Editing an antibody Fv against a Planctomycetota protein

The starting design is an antibody Fv set against a Verruc_Plancto-restricted protein from a Planctomycetota bacterium.

Target: MNDALEERLGTLCRRDPRYTRNAYTFVLEALDRTIQRLEAARTTSRHVGGKELLAGIRDFGRERFGPMAKEVFNHWGVLATEDFGQIVFNMISIGLLQRRPQDSIQDFADGYDFERVFERDYRVRVPWEELKS

Starting design: VH: DVQLQESGPSLVKPSQTLSLTCSVTGDSFGFLEQSWIRKFPGNRLEYMGYVYFTGSTHYNPSLKSRISITRDTSKNQYYLDLNSVTTEDTATYYCANNIPSYWGQGTLVTVSA VL: DIVLTQSPATLSVTPGNSVSLSCRASQSVKESLHWYQQKSHESPRLLIKFANQLESGIPSRFSGSGSGTDFTLSINSVETEDFGMYFCQQDENAPLTFGGGTKLEIK

Backbone model:
Amino acid sequence: MNDALEERLGTLCRRDPRYTRNAYTFVLEALDRTIQRLEAARTTSRHVGGKELLAGIRDFGRERFGPMAKEVFNHWGVLATEDFGQIVFNMISIGLLQRRPQDSIQDFADGYDFERVFERDYRVRVPWEELKS
Amino acid sequence: DVQLQESGPSLVKPSQTLSLTCSVTGDSFGFLEQSWIRKFPGNRLEYMGYVYFTGSTHYNPSLKSRISITRDTSKNQYYLDLNSVTTEDTATYYCANNIPSYWGQGTLVTVSA
Amino acid sequence: DIVLTQSPATLSVTPGNSVSLSCRASQSVKESLHWYQQKSHESPRLLIKFANQLESGIPSRFSGSGSGTDFTLSINSVETEDFGMYFCQQDENAPLTFGGGTKLEIK
Repeated sequence: MNDALEERLGTLCRRDPRYTRNAYTFVLEALDRTIQRLEAARTTSRHVGGKELLAGIRDFGRERFGPMAKEVFNHWGVLATEDFGQIVFNMISIGLLQRRPQDSIQDFADGYDFERVFERDYRVRVPWEELKS
Repeated sequence: DVQLQESGPSLVKPSQTLSLTCSVTGDSFGFLEQSWIRKFPGNRLEYMGYVYFTGSTHYNPSLKSRISITRDTSKNQYYLDLNSVTTEDTATYYCANNIPSYWGQGTLVTVSA
Repeated sequence: DIVLTQSPATLSVTPGNSVSLSCRASQSVKESLHWYQQKSHESPRLLIKFANQLESGIPSRFSGSGSGTDFTLSINSVETEDFGMYFCQQDENAPLTFGGGTKLEIK
């Protein structure tokens, strides 16, 4: 990660102290994963809306953190899917991401319950060494 | 201000690998992806692909068996390798940052026997 | 691949007059259509993003409109520095594609 990106993430954390640097980088990684998955499953679409990104965040969160995902998100300041929406729009506000006409922060409202999707759906031990990356 | 500068050979023989470097310098700004785009004789532009800040790559399917885009983040440099070139790969090659949209000056590569 | 067809291929205009350039997509790209200018011996420059959003630093005489399959770039009161090539580009569908270009030249 270059110095320019690190400085932009620092600006975001100063402007909105609710969220840590890791929250922003996680969302950016999840966005890339979601684009790749949509391209593989659909030959034509590259557009990712808020609902699609939330689904990608869920799947990537399960893969990376398993049942600990809610705890990790909470450590980052992310308590609900609405917080991921705010993170996306914070990045838009400084030009790190572009707002497409159909993008709305409301697409992140009432997405899913972290406890239900990460803790009640499946019981898988997550190796602790994977959480430090 | 950010500046992008392409470098590499201006002449490559058919069947060889075309290798180009993009050097990024200037004031800091956040950008997530580094792209390669080429312009053929006759003003046709082709988006070749990009590398994301995570290292993941996205290639134009028409090139995917021949293209490789890599990076050296310590040098802030990005690389294009295009294998098995033919005369149809003669073009001006640009590196670019799509967000925000910054373009290098372009470098003409001629593929000729 | 989505084909972007630009028309006319060449447009001759006297400085001070206004022009419109057309870009038509082979299928809907929604609003994900961008416009670039490329002058002789220069690199492309982004003018308009997402059909109608003027890029920072671009003169207000440039504007864009349209959605779906039909898009227009308008230049009010063309200036001598505006002559060159204009390309549209879509990023709604992979692979990203460009139009064939419109050459804007002095009449």

Binder residues are marked HC (heavy chain) or LC (light chain), and unmarked residues are the target's. Numbering runs sequentially along each chain. All structures and binding outcomes here are computed, not measured.

The HC lies mainly against the target's helices, with HC L32 and HC F53 on L5 and L28, and HC Y52 on D32. The LC meets the loops around R46 and P101. Each candidate is made from the baseline, the best design so far.

HC Y52R + LC N93Y is predicted to bind more strongly than the starting design and becomes the baseline. In CDR-H2, arginine trades a hydrogen bond to the L28 backbone for a salt bridge with D32. In CDR-L3, tyrosine lies along T43, T44 and S45, a loop the asparagine only grazed. Either edit could account for the gain.

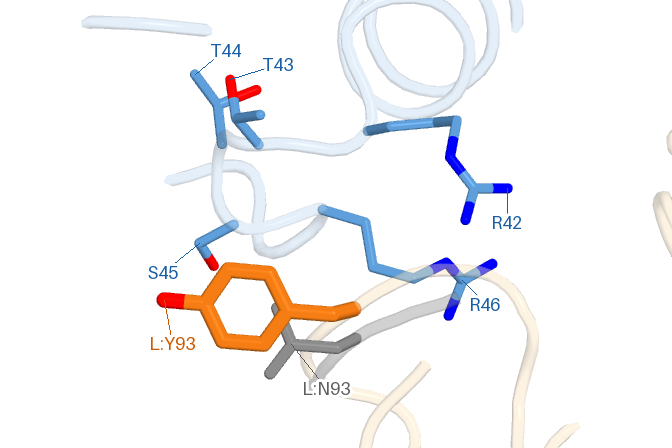
LC N93Y beside target R42 to R46, with the old side chain gray, the new one orange and target residues blue. Only one of the repeated predictions is pictured each time, with dashes for its possible hydrogen bonds; the text follows the consensus of the predictions, so the two can differ.

HC S56R + LC E31Q + LC Y93N probably makes no difference to predicted binding, so the baseline stays. The arginine forms a salt bridge with D32 and the glutamine reaches P101, but the tyrosine's loop packing is lost. Gains and losses may cancel.

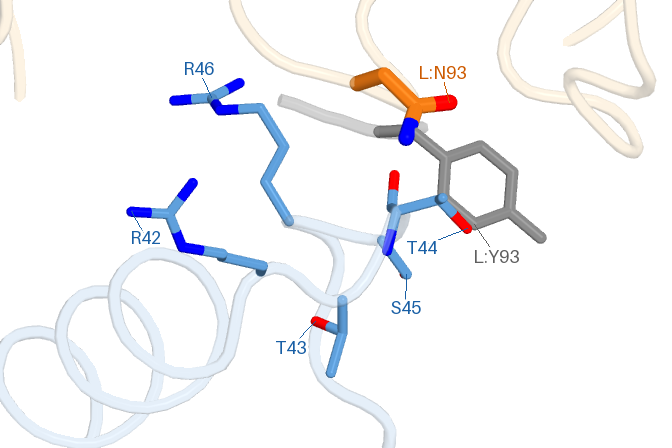
LC Y93N beside target R42 to R46.

HC F29R + HC E33W + LC K49Q underperforms the baseline in modelled binding. HC R29 gains a salt bridge with E7 but gives up packing on R8 and I94. The tryptophan only brushes I35, and the glutamine loses the lysine's hydrogen bond to Q98.

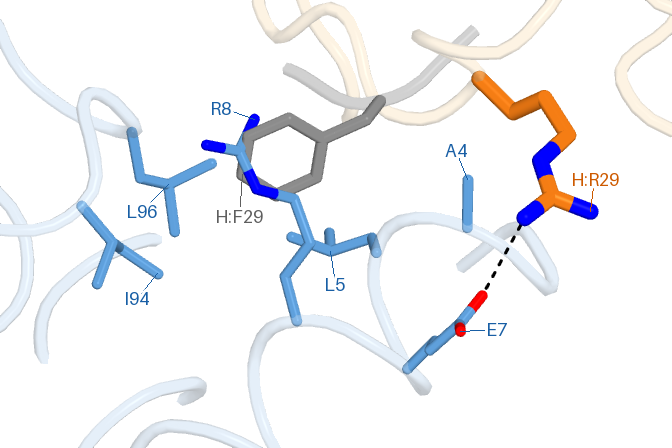
HC F29R with target E7, R8 and I94.

HC E33G + LC L96T is expected to make the Fv a less potent binder than the baseline. Glycine removes a negative charge near R46, while threonine replaces packing on R46 with a hydrogen bond. Either change may leave that arginine less well accommodated.

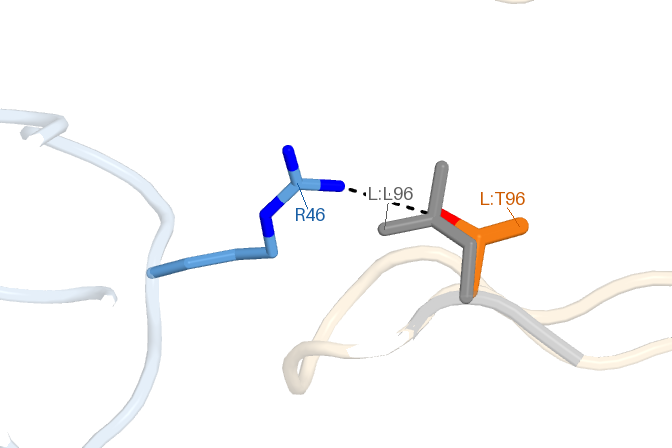
LC L96T with target R46.

LC A94F is computed to bind about as strongly as the baseline and is not kept. The larger side chain only skims E39, R42 and R46, and new polar contacts elsewhere bring no clear benefit.

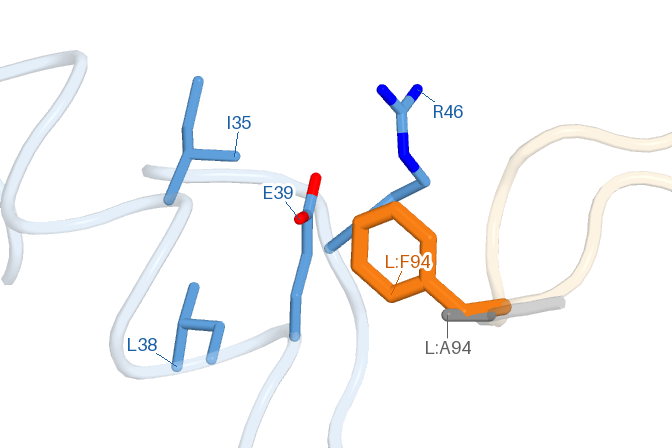
LC A94F with target I35, L38, E39 and R46.

HC G30T + HC F31S + HC T54S + LC A94F improves predicted binding, and all four edits carry forward. In CDR-H1, threonine packs against L5 and L96 and hydrogen-bonds to R8, where glycine offered little. HC S54 adds a backbone hydrogen bond to D32, HC S31 makes no lasting contact, and LC F94 rests on E39 as the alanine did. Since LC A94F alone was neutral, the HC edits probably contribute.

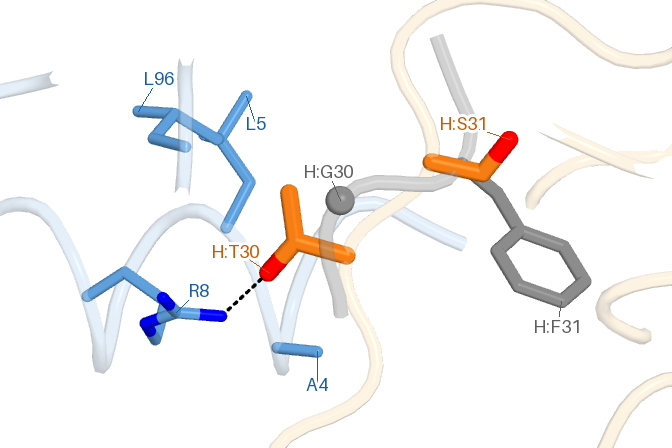
HC G30T + HC F31S with target A4, L5, R8 and L96.

HC R52Y + HC T57A falls far below the baseline in modelled binding. The tyrosine regains its bond to the L28 backbone but forfeits the D32 salt bridge and packing on I35. The backbone hydrogen bond from HC 57 to Q36 also disappears, as does the hold of HC Y50 on Q36 and E39.

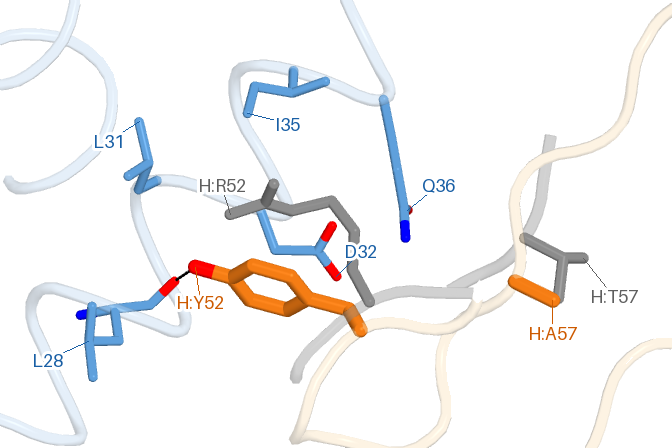
HC R52Y + HC T57A with target L28, D32, I35 and Q36.

HC H58N is predicted to make the Fv a more potent binder and joins the baseline. Asparagine keeps the histidine's hydrogen bond to E39 without its packing. A smaller polar group may fit more easily, though the contacts do not explain the gain.

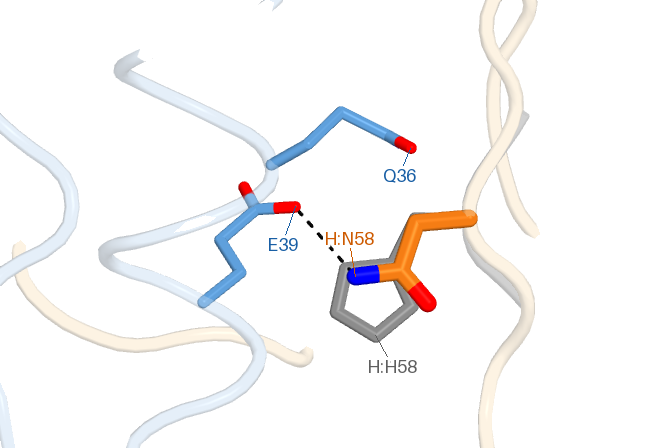
HC H58N with target Q36 and E39.

HC F29I + HC I99T + HC S101R is computed to bind more strongly and becomes the baseline. Where phenylalanine only grazed R8, isoleucine sits against A4 and bonds through its backbone to N2, while neighboring HC T30 engages R8. Neither new CDR-H3 residue makes steady contact, which points toward CDR-H1 without excluding indirect effects.

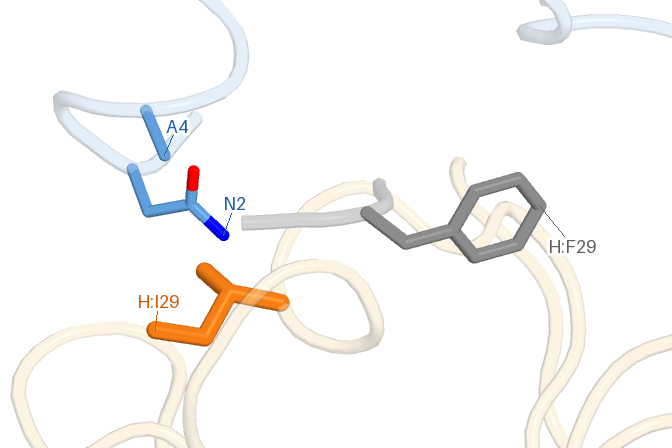
HC F29I with target N2 and A4, the old binder laid onto the new pose.

LC F50I probably leaves predicted binding unchanged and is not kept. Isoleucine in CDR-L2 retains packing on P101 but loses it on R100, suggesting that the ring's contact with R100 is dispensable.

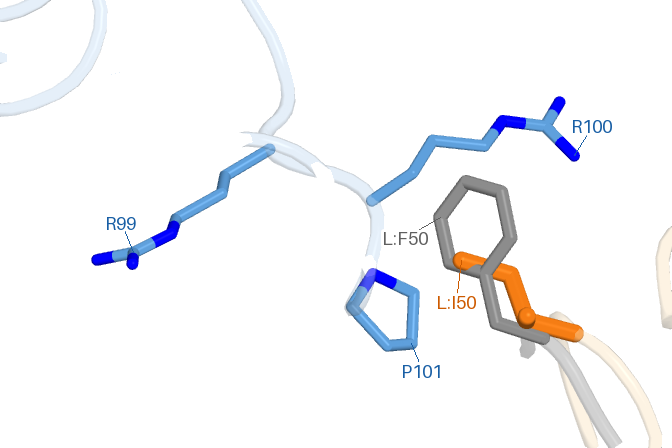
LC F50I with target R99, R100 and P101.

HC R52V underperforms the baseline by a wide margin in modelled binding. Short, uncharged valine scarcely reaches D32, losing both the salt bridge and the packing on I35, and CDR-H1 contacts with N2 and A4 go too. This lone edit isolates the arginine's importance, which plausibly comes from its reach and charge together.

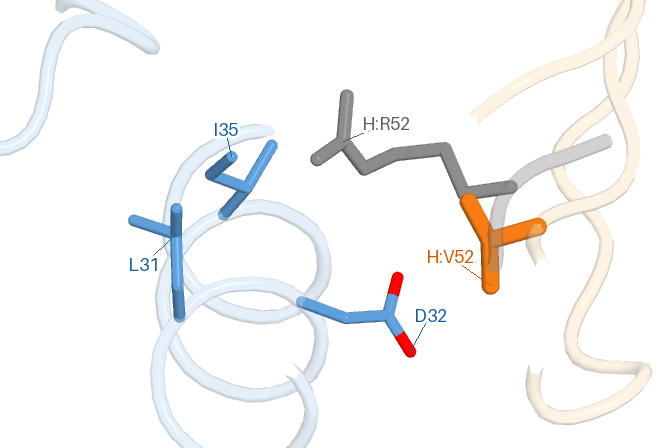
HC R52V with target L31, D32 and I35.

HC L32V + HC F53Y + LC F50R + LC L96V is expected to leave the Fv far less potent at binding than the baseline. Shortening the leucines costs HC 32 its packing on L28, L96 and L97, and LC 96 its packing on R46. HC Y53 reaches M1 but loses E29 and the backbone bond to D32, while LC R50 still lies on R100 and P101. Lost packing is a likely cause, though no edit is isolated.

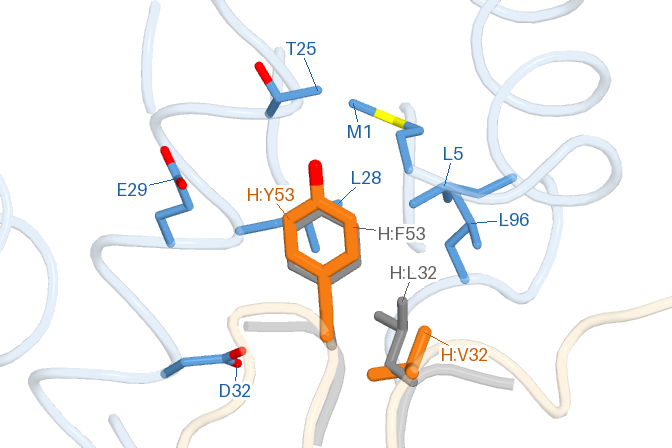
HC F53Y + HC L32V with target M1, L5, L28, E29, D32 and L96.

HC Y50E + LC E92Q + LC L96N is predicted to bind far less strongly than the baseline. HC E50 forms a salt bridge with R46 but puts negative charge beside E39, the tyrosine's former hydrogen-bond partner, so repulsion is plausible. LC Q92 keeps its hydrogen bonds but loses packing on S45, and LC N96 swaps packing on R46 for a hydrogen bond.

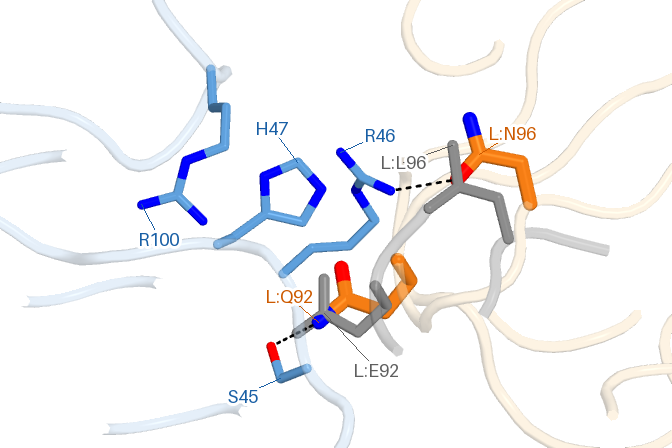
LC E92Q + LC L96N with target S45, R46, H47 and R100.

HC I29G + HC S54T + LC K30D + LC Q53E impairs computed binding relative to the baseline. Glycine loses the bond to N2 and most contact with A4, and HC T54 lacks the serine's backbone bond to D32. The LC positions make little or no contact before or after, although their added negative charge could matter.

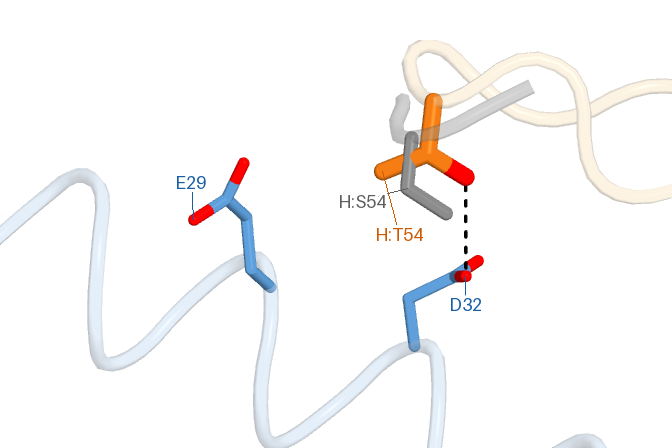
HC S54T with target E29 and D32.

HC T30D + LC K49N + LC Y93Q + LC F94V greatly underperforms the baseline in modelled binding. Aspartate might seem a natural partner for R8, yet it forms no salt bridge and loses the threonine's contacts with A4 and R8. LC Q93 bonds to the T43 backbone but no longer covers T44 and S45. Contacts at LC 49 and LC 94 change little.

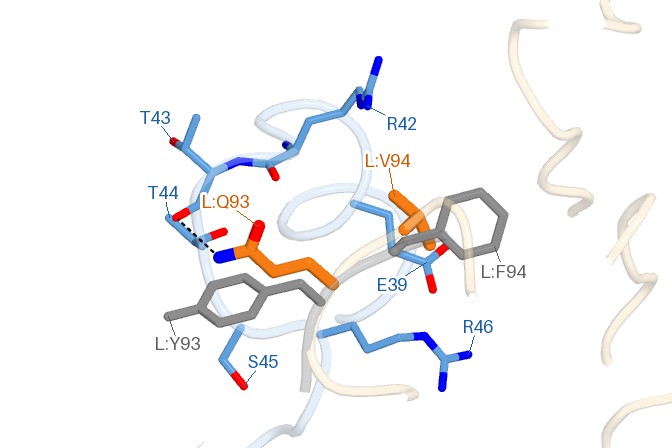
LC Y93Q + LC F94V with target E39 and R42 to R46.

LC S32F + LC D91G is predicted to make the Fv a far less potent binder than the baseline. Phenylalanine adds packing on H47 and R100, and glycine removes an acidic group near R46. The whole pose shifts, and CDR-H1 loses contacts with N2, A4 and R8. Added bulk or a looser CDR-L3 may be responsible.

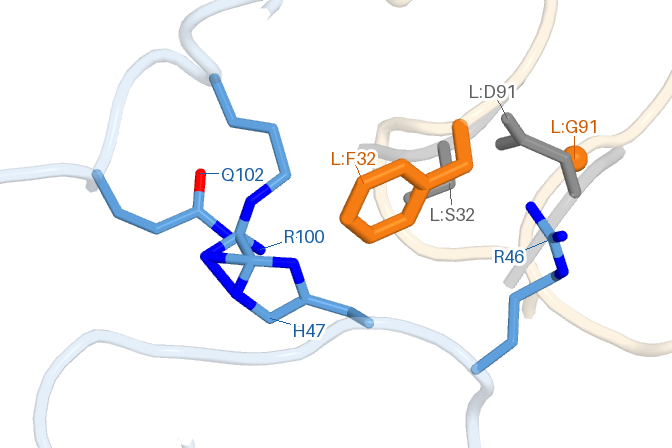
LC S32F + LC D91G with target R46, H47, R100 and Q102.

The best design overall carries HC F29I + G30T + F31S + Y52R + T54S + H58N + I99T + S101R and LC N93Y + A94F. It is predicted to bind far better than the start, and its interface is modelled with confidence.

Final design: VH: DVQLQESGPSLVKPSQTLSLTCSVTGDSITSLEQSWIRKFPGNRLEYMGYVRFSGSTNYNPSLKSRISITRDTSKNQYYLDLNSVTTEDTATYYCANNTPRYWGQGTLVTVSA VL: DIVLTQSPATLSVTPGNSVSLSCRASQSVKESLHWYQQKSHESPRLLIKFANQLESGIPSRFSGSGSGTDFTLSINSVETEDFGMYFCQQDEYFPLTFGGGTKLEIK

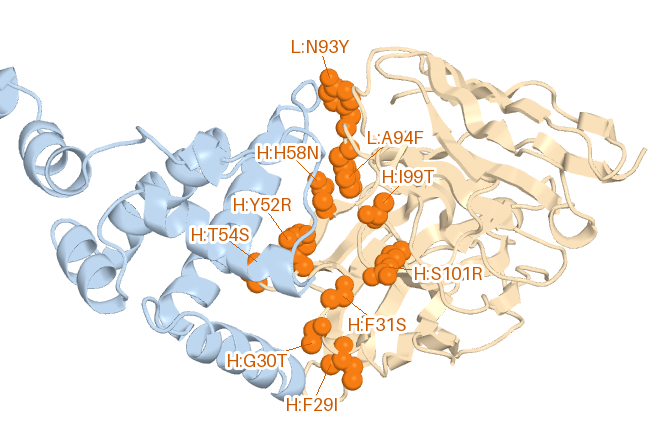
The final complex, with the target pale blue, the binder pale orange and side chains that differ from the start as orange spheres.

Against this target, the predictions most clearly favor arginine at HC 52, pairing with D32 and lying against I35. Along the same helix they favor neutral hydrogen-bonding residues: asparagine at HC 58 and, less certainly, serine at HC 54 and tyrosine at HC 50.

The remaining preferences rest on grouped edits. The predictions favor isoleucine at HC 29 and threonine at HC 30 near the target's N-terminus, hydrophobic HC L32 and HC F53 around L28, tyrosine at LC 93 along T43 to S45, and leucine at LC 96 against R46. They disfavor acidic residues at HC 30 or HC 50, shorter or polar replacements for the packing leucine at LC 96, a shorter side chain at HC 32, and bulk at LC 32 combined with glycine at LC 91.